# Side-chain replacements in an antibody Fv directed at a RusA endonuclease

The target was a bacterial RusA family crossover junction endodeoxyribonuclease: MIELPITPVPKPRMTRADRWKQRECVIRYWEFKDNIRSEFHDNNYTFPVPAHVIFLMPIPQSWSQKKQQKMLGQPHLQRPDKDNLEKAILDALFEEDSHVWDGRVSKFWSRTGKILIKEITPCCYIFD

The starting Fv comprised these VH and VL domains: VH: EVKLVESGGGLVQPGGSLRLSCATSGFDFDILNMAWVRQPPGKALEWLAFIRNIYRRGTTDYSASVKGRFTISRDNSQSILYLQMNTLRAEDSATYYCARGKGTYAILGYWGQGTLVTVSA VL: QVLMTQTPLSLPVSLGDQASISCRSSQSLVDSDGNTYLEWYLQKPGQSPKLLIYKADYRQSGVPDRFSGSGSGTDFTLKISRVEAEDLGVYYCFQSLKSPYTFGGGTKLEIK

The predicted pose of the binder on its target:
Amino acid sequence: MIELPITPVPKPRMTRADRWKQRECVIRYWEFKDNIRSEFHDNNYTFPVPAHVIFLMPIPQSWSQKKQQKMLGQPHLQRPDKDNLEKAILDALFEEDSHVWDGRVSKFWSRTGKILIKEITPCCYIFD
Amino acid sequence: EVKLVESGGGLVQPGGSLRLSCATSGFDFDILNMAWVRQPPGKALEWLAFIRNIYRRGTTDYSASVKGRFTISRDNSQSILYLQMNTLRAEDSATYYCARGKGTYAILGYWGQGTLVTVSA
Amino acid sequence: QVLMTQTPLSLPVSLGDQASISCRSSQSLVDSDGNTYLEWYLQKPGQSPKLLIYKADYRQSGVPDRFSGSGSGTDFTLKISRVEAEDLGVYYCFQSLKSPYTFGGGTKLEIK
Repeated sequence: MIELPITPVPKPRMTRADRWKQRECVIRYWEFKDNIRSEFHDNNYTFPVPAHVIFLMPIPQSWSQKKQQKMLGQPHLQRPDKDNLEKAILDALFEEDSHVWDGRVSKFWSRTGKILIKEITPCCYIFD
Repeated sequence: EVKLVESGGGLVQPGGSLRLSCATSGFDFDILNMAWVRQPPGKALEWLAFIRNIYRRGTTDYSASVKGRFTISRDNSQSILYLQMNTLRAEDSATYYCARGKGTYAILGYWGQGTLVTVSA
Repeated sequence: QVLMTQTPLSLPVSLGDQASISCRSSQSLVDSDGNTYLEWYLQKPGQSPKLLIYKADYRQSGVPDRFSGSGSGTDFTLKISRVEAEDLGVYYCFQSLKSPYTFGGGTKLEIK
């Protein structure tokens, strides 16, 4: 199982007209991709296919301690969307990702921002 | 292989100036944050300056001890980091290290071997 | 500025002993992402520093598993389960959360 001590960052939508300062989401996305590549290279990781990619989303410190404890480990039911998170990590690792034909993506509230990647059994097909 | 090689250290008089260079190879210099750290003989490490990657347009931060006197800069085309040191004082005598960030963090993942600066009348 | 205080200043040990080095920060080193931005470095005699531990408890690639980091908030510990001769030198903690970034004063690990 691969553990990345990197806070998940989604692939941004490029359609907004921003002031220079408002390009922060694009900068975070570029930096995220380079941090992913660095961890994979340093540890000689290979992205498994199929994989379960688990995004651990950091609990906001502004929440009450009661809410923080309640939400810990629960499904993350807010933006960013899981498909934008998946796009960001695949874009970091592959120029083209058509070989990534199967997998699972989940997101949960967590104490620390992390990404977990584990190999899973391929989905069964029913075609003869 | 990641390599960082400092040069430009030497003997200089108080009030003088010196420019340190850090030649880098084995990685994509543009996308990484860079730092200078010094160590006076027999003393602790002291972080001096930080310069951000191309995404952050090379913005800089300085320790209070050198702000206004030292300037960190980078030449991304040659993959060289610089430290311009002006108005040197005896307390600036130290070994100066070039350091590379781990990924795009401020964590100092890789270090050069250092260059000695001696400020003496 | 975040102040970093290391104890002890010197730690004499016998080879094979467990060693513990403490670091305290004047402010929490936990960022909004829940990660803790505290590093440990080893500087062996005559060498430049090397990264051992990043984000409080992650070992840098190539660092032996006898090194472990722990702690949260403002109190941090580096442990060496069985000290070897190659572990001797000066250990520094470093906060990488907030500029200006700061080192601790160092802890010299030396043979009794």

The site had a helical, largely acidic part, including Glu24, Glu31, Asp34, Asn35, Glu39 and Asp42, which was met mainly by VH. Beside it lay loop and strand residues around Pro5, Thr7 and Gly113, which were met by VL. Numbering is sequential along each chain, and binder residues are labelled VH or VL throughout.

All structures and effects on binding described here came from computational prediction, not from laboratory measurement. Each variant was made from, and compared with, the best design so far, called the incumbent.

## 1. VH Tyr105Ala

The VH Tyr105Ala variant was predicted to bind less avidly than the incumbent, here the starting design. In CDR-H3, the tyrosine had rested against target Asn35, whereas alanine made no lasting contact. VL Gly34 and VL Asn35 gained contacts with target Thr112, but these apparently could not make up for the missing ring. Tyrosine was retained.

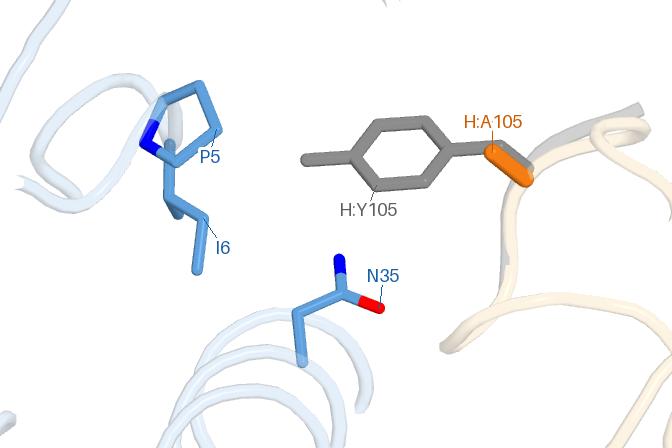
VH Tyr105Ala near target Pro5, Ile6 and Asn35, with the old side chain gray, the new one orange and target residues blue. In every panel, a dashed line is a polar contact in that particular model; only those that persist from model to model count as bonds in the text.

## 2. VL Thr36Asn

Per the model, VL Thr36Asn moved binding neither up nor down. Neither residue engaged the target steadily from this CDR-L1 position, so exchanging one small polar side chain for another probably mattered little. The incumbent stood.

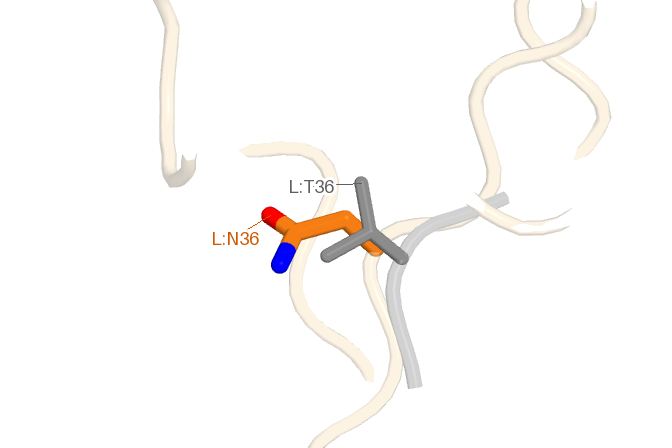
VL Thr36Asn, with no target residue near enough to be drawn.

## 3. VL Asp33Lys

Set against the incumbent, VL Asp33Lys was the weaker predicted binder. The CDR-L1 aspartate had nestled against target Thr7 and hydrogen-bonded to it, while its backbone bonded to that of target Gly113. Lysine gave these up, touched target Pro58 and brought its positive charge near target Arg28. VH Asn53 also lost its hydrogen bond to target Glu31. Lost anchoring, perhaps compounded by repulsion, was the likely cause, and aspartate stayed.

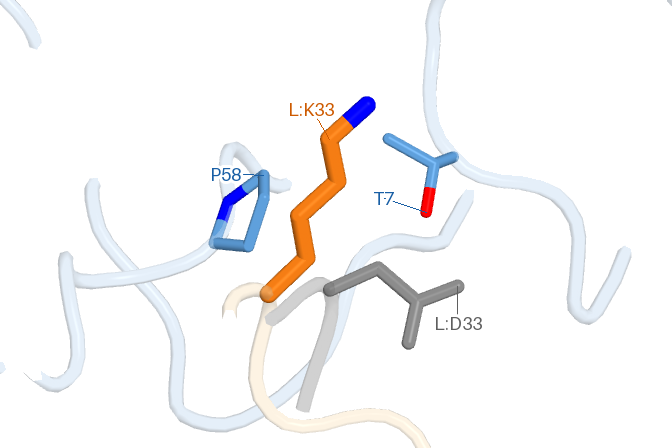
VL Asp33Lys with target Thr7 and Pro58.

## 4. VH Ile31Thr

The VH Ile31Thr replacement boosted predicted affinity. Isoleucine in CDR-H1 had pressed against target Asp34, which the smaller threonine only grazed. Withdrawing a hydrophobic group from a carboxylate may have left the charge better solvated.

Elsewhere, VH Tyr55 lost its packing against target Glu31, while VL Gly34 and VL Asn35 gained contacts with target Thr112. Those same gains had accompanied a poorer result in variant 1, so they were not a sufficient explanation. This variant became the incumbent.

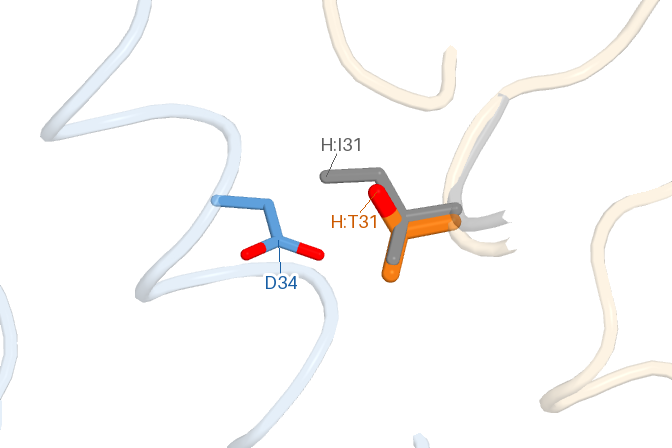
VH Ile31Thr beside target Asp34.

## 5. VL Asn35Tyr

Upon VL Asn35Tyr, the complex was predicted to form less readily. The CDR-L1 asparagine had lain against target Thr112 and hydrogen-bonded to the backbone of target Gly113. Tyrosine preserved these interactions and added packing against target Pro5 and Gly113.

Its neighbours, however, lost hydrogen bonds: VL Asp33 to target Thr7, and the VL Gly34 backbone to target Thr112. VL Tyr58 also slipped off target Glu3. The ring seemed to gain its contacts by displacing the surrounding loop, and it was not adopted.

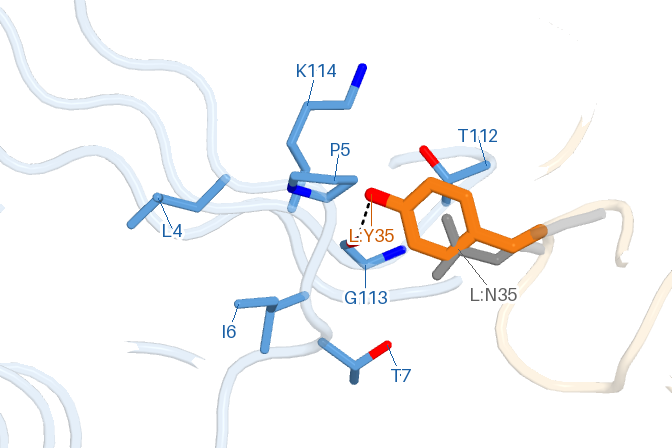
VL Asn35Tyr among target residues including Pro5, Thr7, Thr112 and Gly113.

## 6. VH Asn53His

The VH Asn53His variant was expected to bind more avidly than the incumbent. In CDR-H2, asparagine had hydrogen-bonded to target Glu31. Histidine kept that bond and also lay against the glutamate. An imidazole offers both a hydrogen-bond donor and a flat surface, which plausibly explained the gain. The replacement was carried forward alongside VH Ile31Thr.

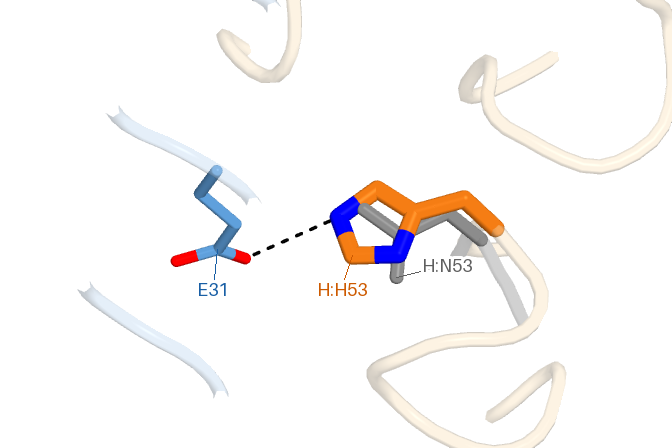
VH Asn53His beside target Glu31.

## 7. VL Asn35Tyr with VH His53 present

In the model, repeating VL Asn35Tyr on the new incumbent moved binding downward. Here the asparagine had also hydrogen-bonded to target Thr7, a link that tyrosine lacked. The ring again reached target Pro5, Thr112 and Gly113, but VL Asp33 lost its hold on target Thr7 and Gly113. A similar disturbance in both backgrounds suggested that tyrosine was too bulky for this position, and asparagine remained.

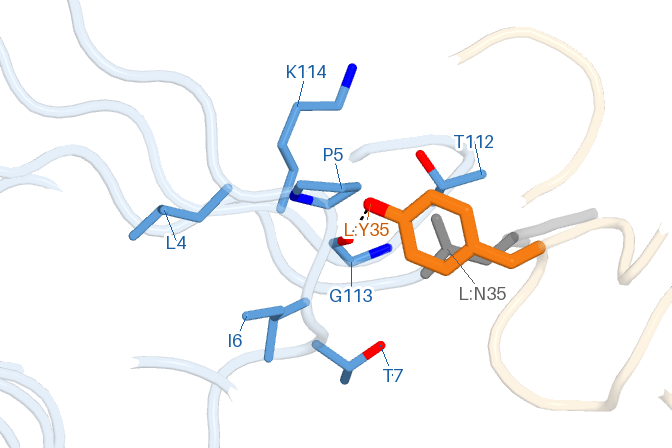
VL Asn35Tyr in the VH His53 background, with nearby target residues including Pro5, Thr7, Thr112 and Gly113.

## 8. VL Val30Leu

Between VL Val30Leu and the incumbent, the variant was computed to bind more weakly. Valine in CDR-L1 had no steady contact, while the longer leucine reached target Gln61. Meanwhile, VL Asp33 lost its hydrogen bond to target Thr7, and VL Asn35 released target Thr112 and Gly113. The new contact apparently came at the expense of the loop's fit, so valine was kept.

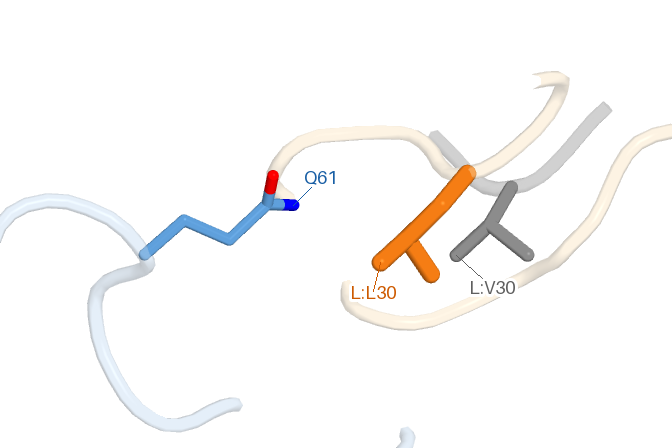
VL Val30Leu beside target Gln61.

## 9. VH Leu32Phe

The VH Leu32Phe replacement left predicted affinity essentially intact. Neither hydrophobic side chain made sustained contact with the target from this CDR-H1 position. VH Thr104 gained packing against target Asn35, without evident benefit, and the incumbent was unchanged.

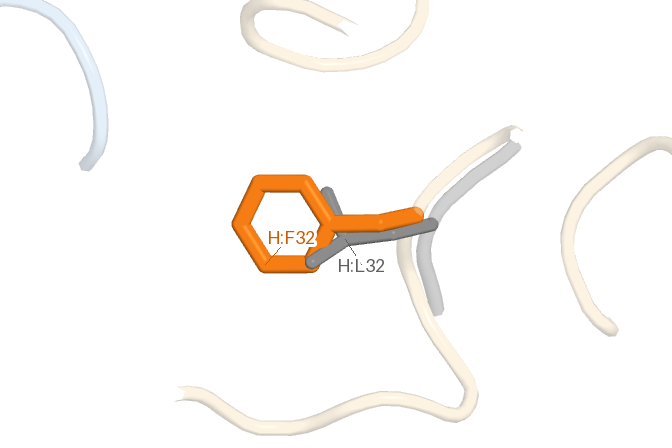
VH Leu32Phe, with no target residue within drawing range.

## 10. VH Ile54Lys

After VH Ile54Lys, the modelled complex formed about as readily as before. A positive charge might seem suited to an acidic site, but lysine at this CDR-H2 position, like isoleucine, found no steady partner on the target. The charge was probably too poorly placed to help, and isoleucine stayed.

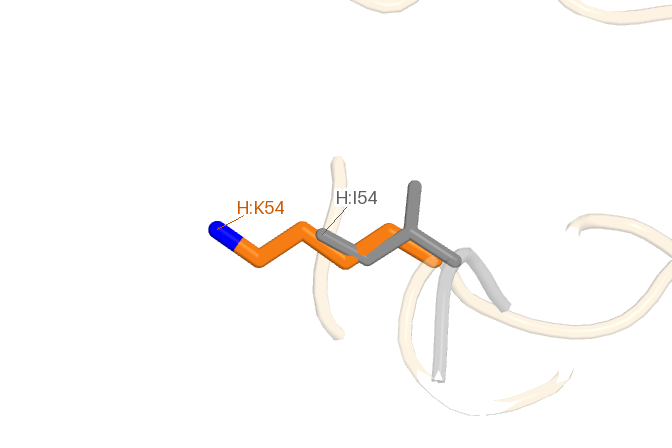
VH Ile54Lys, shown without target residues because none lay close enough.

## 11. VL Asp33Val

The VL Asp33Val variant was predicted to bind far less avidly than the incumbent. Like lysine earlier, valine touched target Pro58 and abandoned the aspartate's contacts with target Thr7 and Gly113. VL Asn35 also came away from target Thr112 and Gly113, and the framework residue VL Tyr54 lost its packing against target Glu39.

Because valine is uncharged, repulsion could not explain both results at this position. The shared defect was more probably the loss of a short hydrogen-bond acceptor that held the loop in place. Aspartate was retained.

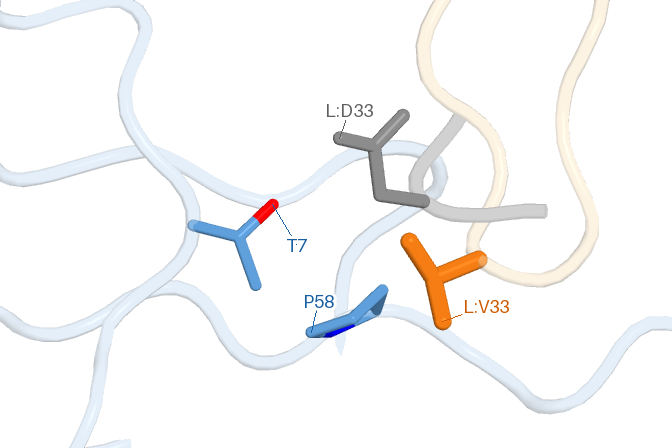
VL Asp33Val with target Thr7 and Pro58.

## 12. VL Tyr58Asn

According to the model, VL Tyr58Asn left binding about level. The CDR-L2 tyrosine had hydrogen-bonded to target Glu3 and Lys114 and leaned against target Glu3 and Pro5. Asparagine kept only the proline contact, and VL Lys55 lost its own packing there. The contacts did not explain why so much could be shed at so little cost, although exposed hydrogen bonds often contribute little because water can substitute for them. The incumbent kept its tyrosine.

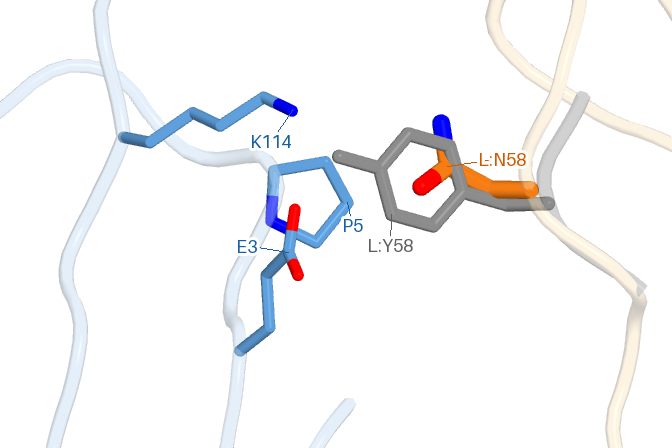
VL Tyr58Asn with target Glu3, Pro5 and Lys114.

## 13. VL Gly34Asn

Compared with the incumbent, VL Gly34Asn gave weaker predicted binding. The CDR-L1 glycine had made a backbone hydrogen bond to target Thr112. Asparagine instead bonded to target Gln61 and the backbones of target Ile59 and Arg111, and lay against target Arg111 and Thr112.

Despite these additions, VL Asp33 and VL Asn35 lost their bonds to target Gly113, and VL Asn35 also left target Thr112. Glycine probably allowed a close approach or backbone shape that a side chain disrupted, and it was preserved.

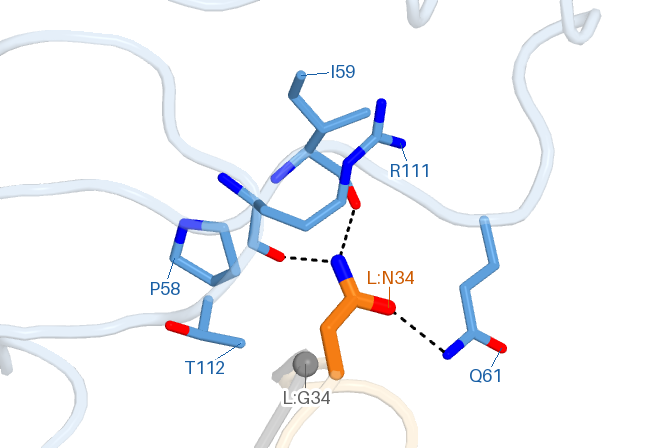
VL Gly34Asn among target Pro58, Ile59, Gln61, Arg111 and Thr112.

## 14. VL Ser61Gly

The VL Ser61Gly replacement raised predicted affinity. Serine in CDR-L2 had sat against target Asp42 and hydrogen-bonded to its backbone, whereas glycine merely brushed target Asp42 and Asn43. The adjacent VL Gln60 now bonded to target Asp42 and settled against it. Removing the serine side chain may have given the glutamine the room or flexibility to make a better contact. This variant became the incumbent.

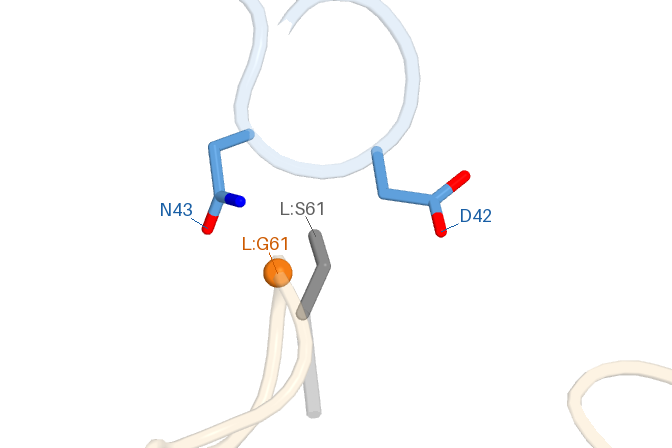
VL Ser61Gly near target Asp42 and Asn43.

## The resulting design and what the target favored

The best design combined VH Ile31Thr, VH Asn53His and VL Ser61Gly: VH: EVKLVESGGGLVQPGGSLRLSCATSGFDFDTLNMAWVRQPPGKALEWLAFIRHIYRRGTTDYSASVKGRFTISRDNSQSILYLQMNTLRAEDSATYYCARGKGTYAILGYWGQGTLVTVSA VL: QVLMTQTPLSLPVSLGDQASISCRSSQSLVDSDGNTYLEWYLQKPGQSPKLLIYKADYRQGGVPDRFSGSGSGTDFTLKISRVEAEDLGVYYCFQSLKSPYTFGGGTKLEIK

It was predicted to bind far better than the starting Fv, and its interface was modelled with confidence.

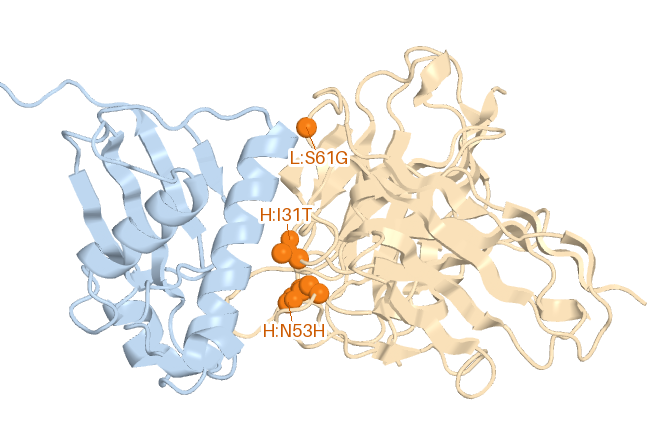
The whole final complex, with the target pale blue, the binder pale orange and side chains that differ from the start as orange spheres.

Along the target's helical surface, the predictions favored well-placed polar groups and rings: histidine at VH 53 for Glu31, threonine over isoleucine at VH 31 near Asp34, and tyrosine over alanine at VH 105 against Asn35. Glycine was preferred at VL 61, with VL Gln60 engaging target Asp42.

VH Arg56 formed salt bridges with target Glu24 and Glu31, as VH Lys102 did with target Asp42. VH Tyr55 rested on target Trp30, and VH Thr104 hydrogen-bonded to target Asn35. These positions were never varied, so their importance was inferred from contacts alone.

At target Thr7, Thr112 and Gly113, the predictions favored a compact, hydrogen-bonding CDR-L1, with aspartate, glycine and asparagine at VL 33, 34 and 35. They argued against lysine or valine at VL 33 and against added bulk at VL 30, 34 or 35, where new contacts came with the loss of existing ones.

Replacements at VH 32, VH 54, VL 36 and VL 58 made little difference. Overall, the predictions favored refining the contacts along the acidic helical surface while leaving the close fit of CDR-L1 undisturbed.